# Fitting a nanobody to a helix and loop of an oyster protein

An exposed hydrophobic patch beside polar side chains poses a double problem: a binder must cover the greasy surface without leaving the polar groups short of partners. The target here, a cartilage matrix protein-like sequence from oysters (Ostreidae), has such a site, with leucine and phenylalanine on a helix next to a loop bearing glutamine and asparagine.

Target: MMTWRPVFGLLVCVCHLAVSHGNDIQNKQCSHPMDIVFVLDGSESVTHQNFNKVKKFTTDIVDQFNIGFKDVRIGVIEFSTFIGTVIELGQVNNPSLLNFLISNISMSNVGTGTHKALKRMRDMFRERGRPEVPYIAVVITDGLSVSPYLTKEEARRVHQAGVVVFAVGIEGDKTFQTELEYISSSKDQALRVSDFDALPVNLSLSICSIAAPSSTPSTTVLTSSIIPDRIEN

Starting nanobody: EVQLLESGGGLVQPGGSLRLSCAASGRTGNIVLMAWFRQAPGKERELVSEILINGPTKYADSVKGRFTISRDNSKNTLYLQMNSLKPEDTAVYYCNANSWDGNEFSGYWGQGTLVTVSS

Predicted complex (target, then binder):
Amino acid sequence: MMTWRPVFGLLVCVCHLAVSHGNDIQNKQCSHPMDIVFVLDGSESVTHQNFNKVKKFTTDIVDQFNIGFKDVRIGVIEFSTFIGTVIELGQVNNPSLLNFLISNISMSNVGTGTHKALKRMRDMFRERGRPEVPYIAVVITDGLSVSPYLTKEEARRVHQAGVVVFAVGIEGDKTFQTELEYISSSKDQALRVSDFDALPVNLSLSICSIAAPSSTPSTTVLTSSIIPDRIEN
Amino acid sequence: EVQLLESGGGLVQPGGSLRLSCAASGRTGNIVLMAWFRQAPGKERELVSEILINGPTKYADSVKGRFTISRDNSKNTLYLQMNSLKPEDTAVYYCNANSWDGNEFSGYWGQGTLVTVSS
Repeated sequence: MMTWRPVFGLLVCVCHLAVSHGNDIQNKQCSHPMDIVFVLDGSESVTHQNFNKVKKFTTDIVDQFNIGFKDVRIGVIEFSTFIGTVIELGQVNNPSLLNFLISNISMSNVGTGTHKALKRMRDMFRERGRPEVPYIAVVITDGLSVSPYLTKEEARRVHQAGVVVFAVGIEGDKTFQTELEYISSSKDQALRVSDFDALPVNLSLSICSIAAPSSTPSTTVLTSSIIPDRIEN
Repeated sequence: EVQLLESGGGLVQPGGSLRLSCAASGRTGNIVLMAWFRQAPGKERELVSEILINGPTKYADSVKGRFTISRDNSKNTLYLQMNSLKPEDTAVYYCNANSWDGNEFSGYWGQGTLVTVSS
């Protein structure tokens, strides 16, 4: 379903340069056009120490992509009981400014309204998403939502809208894994953060591959979730 | 709203130096990034250098090691020290500022100052 031109070899080189820490204005990075929304849990249970790790994890992932209005566009939602800070998808196309703004997001520090955050993210893709690029969400959370039923239902609506969802758990509790699996598009996309150093690169490679040309012309056409049906409002 | 006024452009020989200034006035308290861009005749405007409010800087590869961006917060003034100038540095240089108030993002541009590097 994806019609992006293949950039084989370039994909490996672009993603491979993630460890350069952005020494130049433009490093070789993943540059396949896509829209990515980060959904950051700023609830009380996360703690300020872990929320700082969440922000660093987010900026480390952003550094793997060529940010620009023709390339990778980023949106960010911080939430707790309600929606907090929002950086609209495509609003900031300067990578240095984007990472500065992300690093300065305040933690709202109350409950865990995950279903509201999922809906706000789905609305962001509907209102601001480019129709011909993949939609990816990275949901980073450490706790049970206040309404698991509403979280599951809203996650289902996000999936039906064609958004590929990676769910990242800050802690390894078994209960957290169940909700991560509700939120993610597949069990393989429900991830636990046991190694903050390696996971940003690995997750970035997985995200970049979603925008790469399909290599499955005859085997996965019926079951592919890479290209959503068109989102109808 | 923010007003930006560049100065310091002029004619200089190759290998020479110039210092550009950009005075910011108006509602400058929400500026989070300032930058220098340049546009040579017949070319698109390109980033030269930028500085975040908290200090980090970036440079285009073509000017790295020759140009230095800095700012004086007490005067709301951005500077570009240009050393070892080359003919390919000839352009109109523009000051740019970006403001963020937590809700609204705004960009502002100056009128430009011409730099000519010619023997």

Every structure and binding outcome here comes from computation rather than experiment. Numbering runs sequentially along each chain and follows no antibody scheme.

The target's helix presents S96, L97, F100 and L101, and its loop presents Q91, V92, N93 and N94. All mutations are in the binder, and each mutant is made from and compared with the running best, initially the starting nanobody.

## CDR3 and CDR2 along the helix

Q: The first mutant changes N to S at position 30, which has no steady contact, and F to Y at position 105, which rests on target Q91 and L97. Is it predicted to be affinity-enhancing, affinity-reducing or neutral?

A: Affinity-enhancing in the prediction, so it becomes the running best. The pose shifts, and Y105 adds target V92 to its contacts while S30 stays free. The tyrosine is the likelier cause, though neither mutation is tested alone.

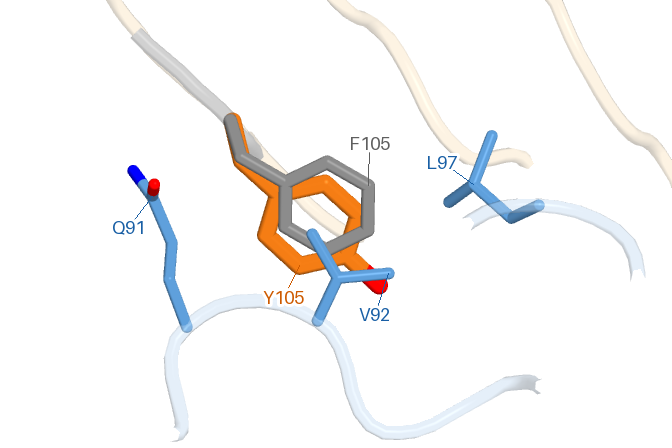
F to Y at position 105 by target Q91, V92 and L97, with the old binder overlaid on the new pose (old side chain gray, new orange, target blue). Each close-up shows one of several predicted models, with close polar atoms joined by dashes; the discussion ignores those that don't recur across predictions.

Q: Binder L52 lies against target S96 and F100. What is the net effect of L to M at position 52?

A: A net loss in predicted binding. Methionine touches the same residues, so contacts alone do not explain it; branched leucine may simply fit better.

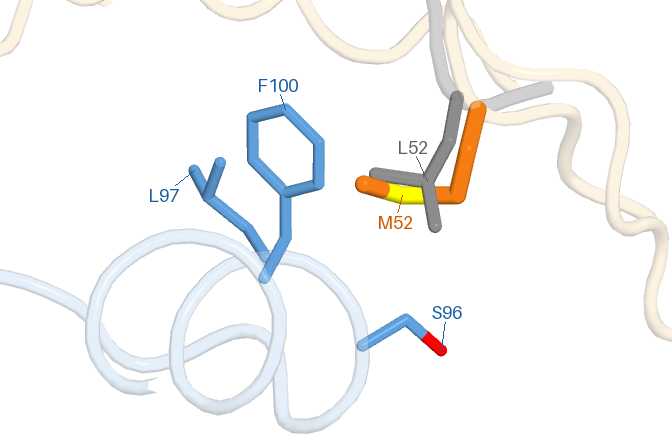
L to M at position 52, with target S96, L97 and F100.

Q: Binder W100 leans on target L101. Does W to T at position 100 make a poorer binder?

A: Yes, it is predicted to be poorer, and no reliable pose emerges. Threonine is probably too small to replace the ring's hydrophobic contact.

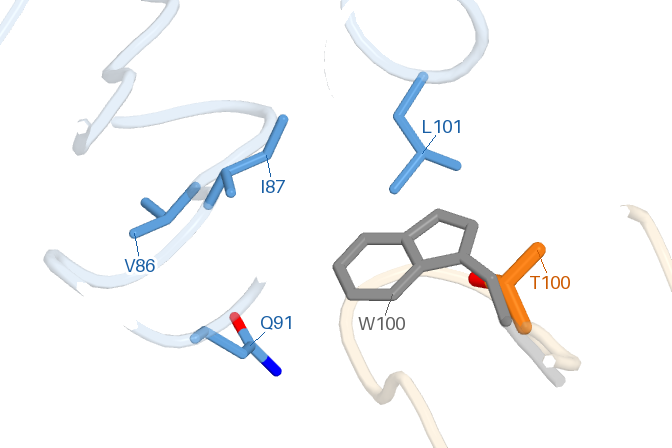
W to T at position 100, with target V86, I87, Q91 and L101.

Q: How would you classify L to H at position 52, where leucine meets target S96 and F100?

A: Strongly affinity-reducing in the model, with no dependable pose. A polar ring likely suits the target's phenylalanine less well than leucine does.

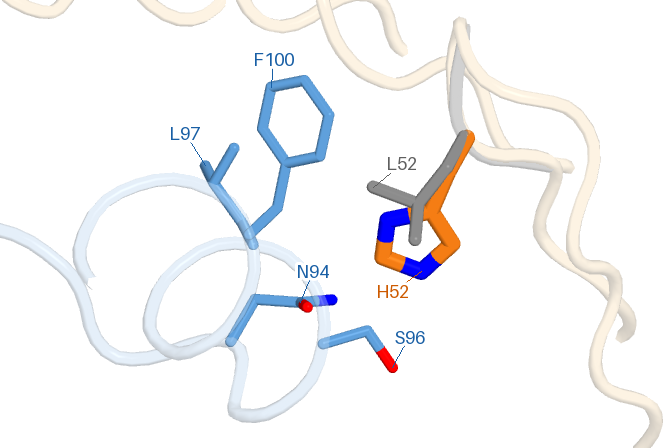
L to H at position 52, overlaid on the earlier pose by target S96 and F100.

Q: Binder N54 also touches target F100. What is the net effect of N to Y at position 54?

A: A large net loss in predicted binding, and the binder's placement becomes uncertain. Aromatic rings can stack, but there may be no room for one here.

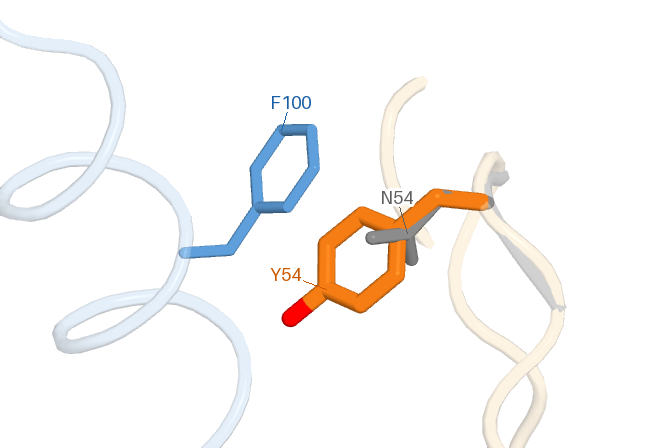
N to Y at position 54, overlaid on the earlier pose by target F100.

## Around the target's loop and the helix face

Q: Binder I53 contacts target F100, and binder Y105 covers target Q91, V92 and L97. Is a mutant with I to V at position 53 and Y to D at position 105 a poorer binder?

A: Yes, far poorer by prediction, with no trustworthy pose. Putting a charge beside hydrophobic residues is plausibly costly, but shortening I53 may contribute.

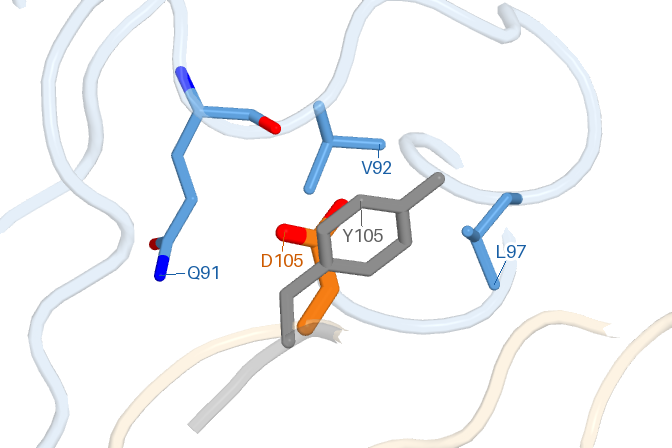
Y to D at position 105, overlaid on the earlier pose by target Q91, V92 and L97.

Q: Binder V32 touches target L97 and F100. How would you classify V to A at position 32 together with Y to P at position 105, which replaces the ring on target Q91, V92 and L97?

A: Strongly affinity-reducing, as computed, and the pose is unresolved. Both mutations remove packing surface, and proline may also distort CDR3.

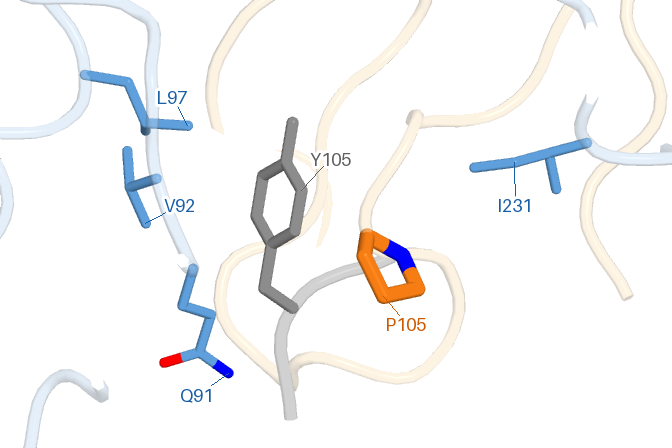
Y to P at position 105, overlaid on the earlier pose by target Q91, V92, L97 and I231.

Q: Binder Y108 has no lasting target contact. What is the net effect of Y to T at position 108?

A: Essentially no net effect is predicted, and the mutation is not kept. Threonine also stays off the target, which probably explains the tolerance.

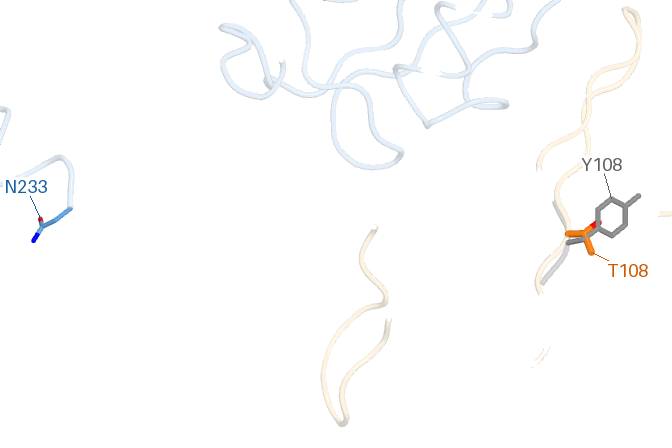
Y to T at position 108, with target N233.

Q: Does N to F at position 54, where asparagine meets target F100, give a poorer binder?

A: Yes, a far poorer one in the model, without a credible pose. As tyrosine fares similarly, ring bulk or the loss of asparagine seems more to blame than tyrosine's hydroxyl.

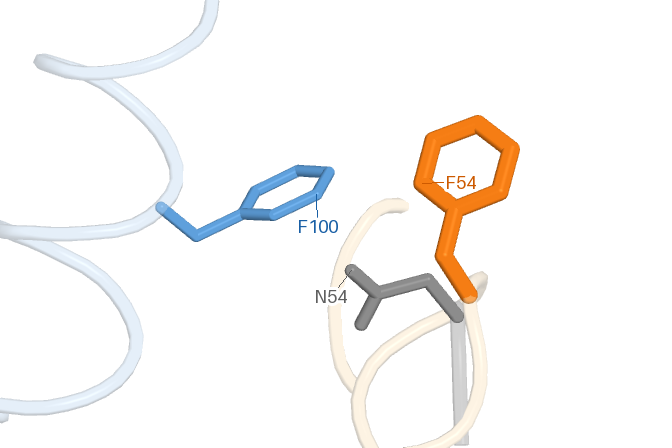
N to F at position 54, with target F100.

Q: Binder L52 sits on target S96 and F100, while binder G107 has no regular partner. How would you classify L to F at position 52 plus G to Y at position 107?

A: Strongly affinity-reducing by prediction, with no clear placement. Either ring could crowd the interface, and their effects cannot be separated.

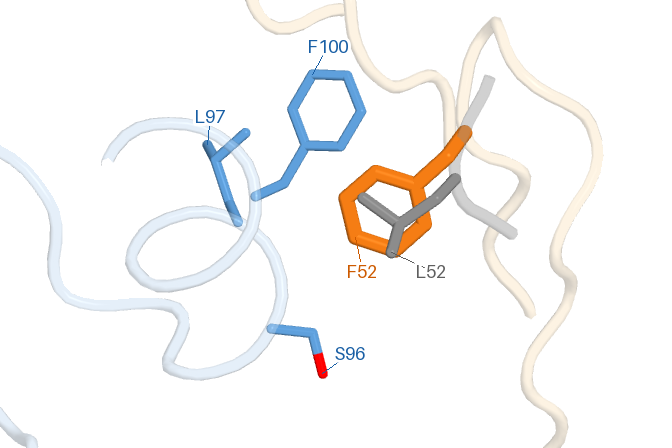
L to F at position 52, with target S96, L97 and F100.

Q: Binder L33 touches target L97, and binder E50 hydrogen-bonds to target N94 and S96. What is the net effect of L to G at position 33 with E to N at position 50?

A: A large net loss in computed binding, leaving the pose in doubt. Glycine offers no side chain for packing, and the shorter, neutral asparagine may miss glutamate's partners.

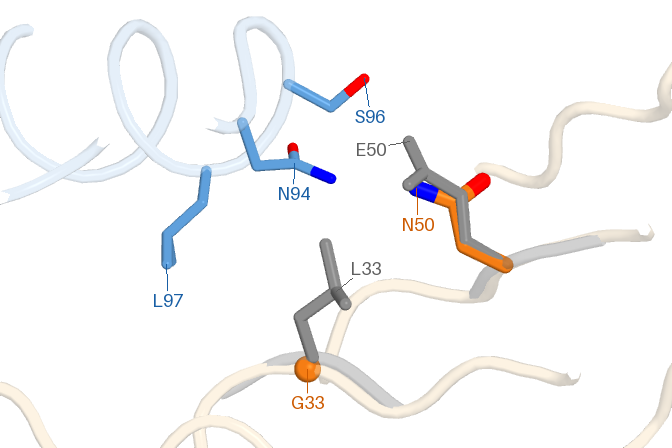
L to G at position 33 and E to N at position 50, overlaid on the earlier pose by target N94, S96 and L97.

Q: Binder Y105 spans target Q91, V92 and L97. Does Y to W at position 105 make a poorer binder?

A: Yes, poorer as modelled. Tryptophan keeps those partners, but the pose moves: binder V32 leaves target L97, and binder L52 leaves target S96. The larger ring seems to fit at the expense of packing elsewhere.

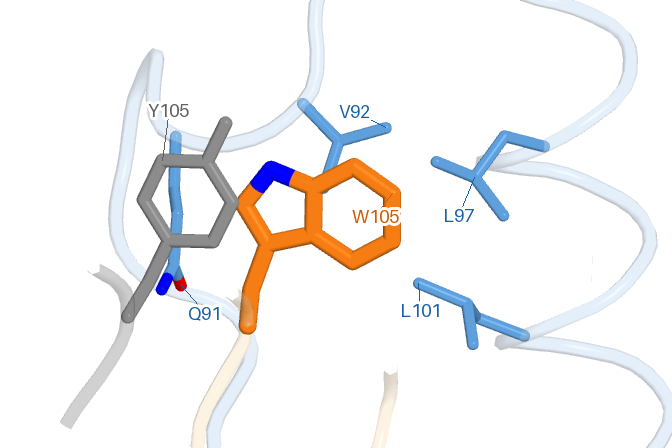
Y to W at position 105, with target Q91, V92, L97 and L101.

## Where loop meets helix

Q: Binder V32 contacts target L97 and F100, and binder N98 contacts target L97. How would you classify V to L at position 32 with N to W at position 98?

A: Strongly affinity-enhancing in the prediction, and both mutations enter the running best. In a shifted pose, W98 lies across target V92, N93, N94 and L97, while L32 retains only L97. Binder L33 gains target N94, and binder Y105 takes over target L101 from binder W100. Target S96 loses its contact with binder L52 and a hydrogen bond from binder K58. Tryptophan's broad coverage may outweigh these losses, although L32 could share the credit.

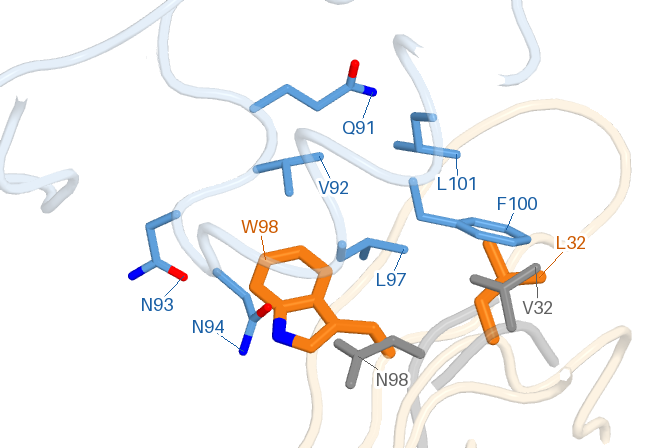
V to L at position 32 and N to W at position 98, with target V92, N93, N94, L97 and F100.

Q: Binder L33 now meets target N94, S96 and L97, and binder L52 meets target F100. What is the net effect of L to V at position 33 with L to P at position 52?

A: A large predicted net loss, with no settled pose. Valine may fall short of the helix, and proline may disturb the CDR2 backbone.

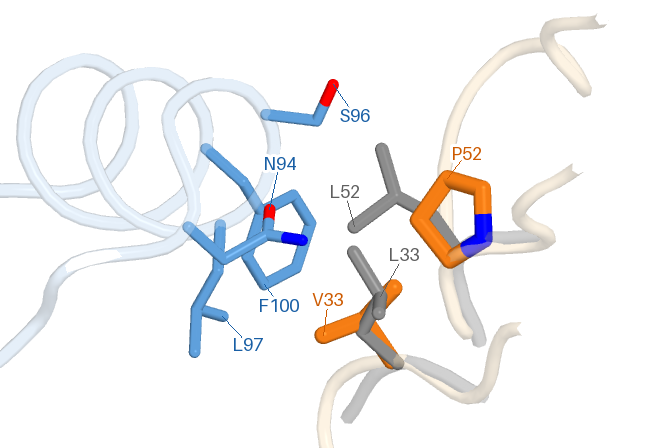
L to V at position 33 and L to P at position 52, overlaid on the earlier pose by target N94, S96, L97 and F100.

Q: Binder G107 still lacks a steady contact. Does G to E at position 107 make a poorer binder?

A: No, it is predicted to bind better and becomes the running best. The pose shifts, and E107 only grazes target N93, too little to explain the gain.

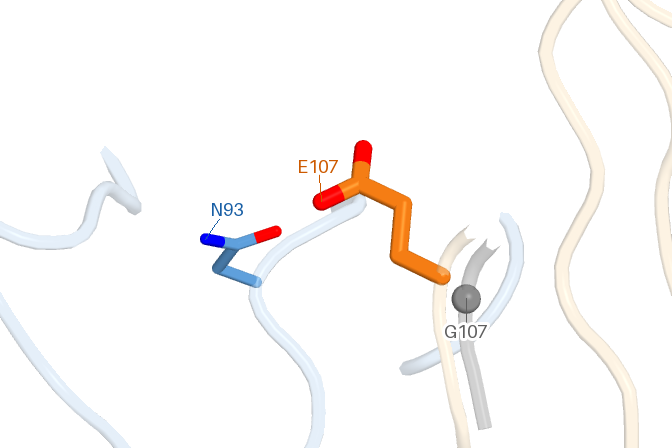
G to E at position 107, with target N93.

Q: Binder W98 covers target V92, N93, N94 and L97, and binder E104 just brushes target Q91. How would you classify W to R at position 98 with E to I at position 104?

A: Strongly affinity-reducing, as computed. R98 hydrogen-bonds to target N93 and keeps N94 and L97 but loses V92, while I104 has no stable contact. As the pose moves, binder L32, L52 and W100 gain target F100, S96 and Q91 respectively, and binder L33 and Y105 lose target N94 and L101. The new contacts apparently cannot replace the flat ring, though I104 may also matter.

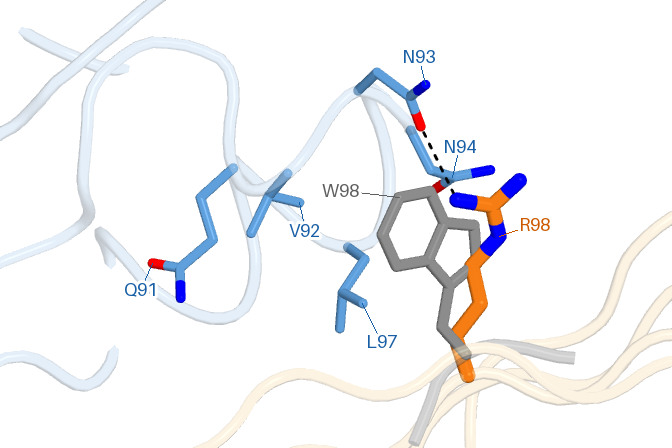
W to R at position 98, with target Q91, V92, N93, N94 and L97.

Q: Binder E50 hydrogen-bonds to target N94 and S96, and binder Y105 rests on target Q91, V92 and L101. What is the net effect of E to S at position 50 with Y to F at position 105?

A: A large net loss in predicted binding, and no pose can be trusted. Serine is probably too short for glutamate's hydrogen bonds, and removing tyrosine's hydroxyl may add to the cost.

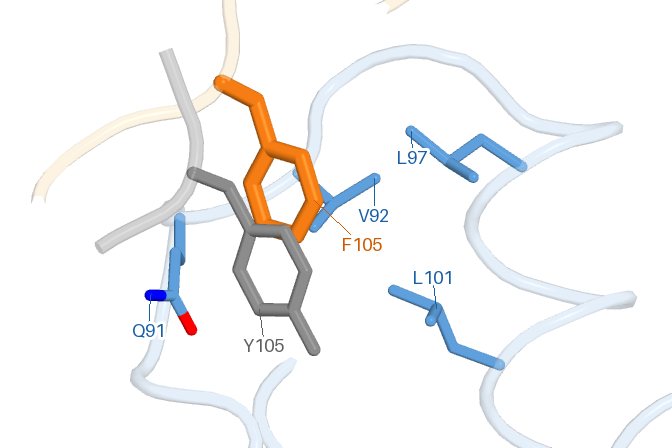
Y to F at position 105, with target Q91, V92, L97 and L101.

## The whole interface

The overall best design carries S30, L32, W98, Y105 and E107. It has a confidently modelled interface and is predicted to bind far better than the start.

Final nanobody: EVQLLESGGGLVQPGGSLRLSCAASGRTGSILLMAWFRQAPGKERELVSEILINGPTKYADSVKGRFTISRDNSKNTLYLQMNSLKPEDTAVYYCNAWSWDGNEYSEYWGQGTLVTVSS

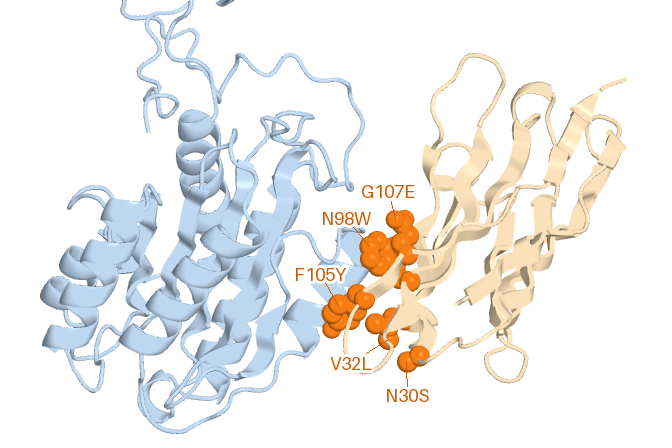
The final complex, with the target pale blue, the binder pale orange and side chains that differ from the start as orange spheres.

Against the target's helix, the predictions favor aliphatic side chains: binder L32 and L33 on target L97, and binder L52 and I53, beside a compact N54, on target F100. Against the loop they favor broad aromatics, binder W98 and Y105, with binder E50 hydrogen-bonding to target N94 and S96. Glutamate is preferred to glycine at binder position 107, for unclear reasons.

The predictions argue against replacing binder L52, placing a ring at position 54 or enlarging Y105 to tryptophan. On the less certain evidence of paired mutations, they also disfavor shortening L33 or E50, arginine at position 98, and aspartate or proline at position 105.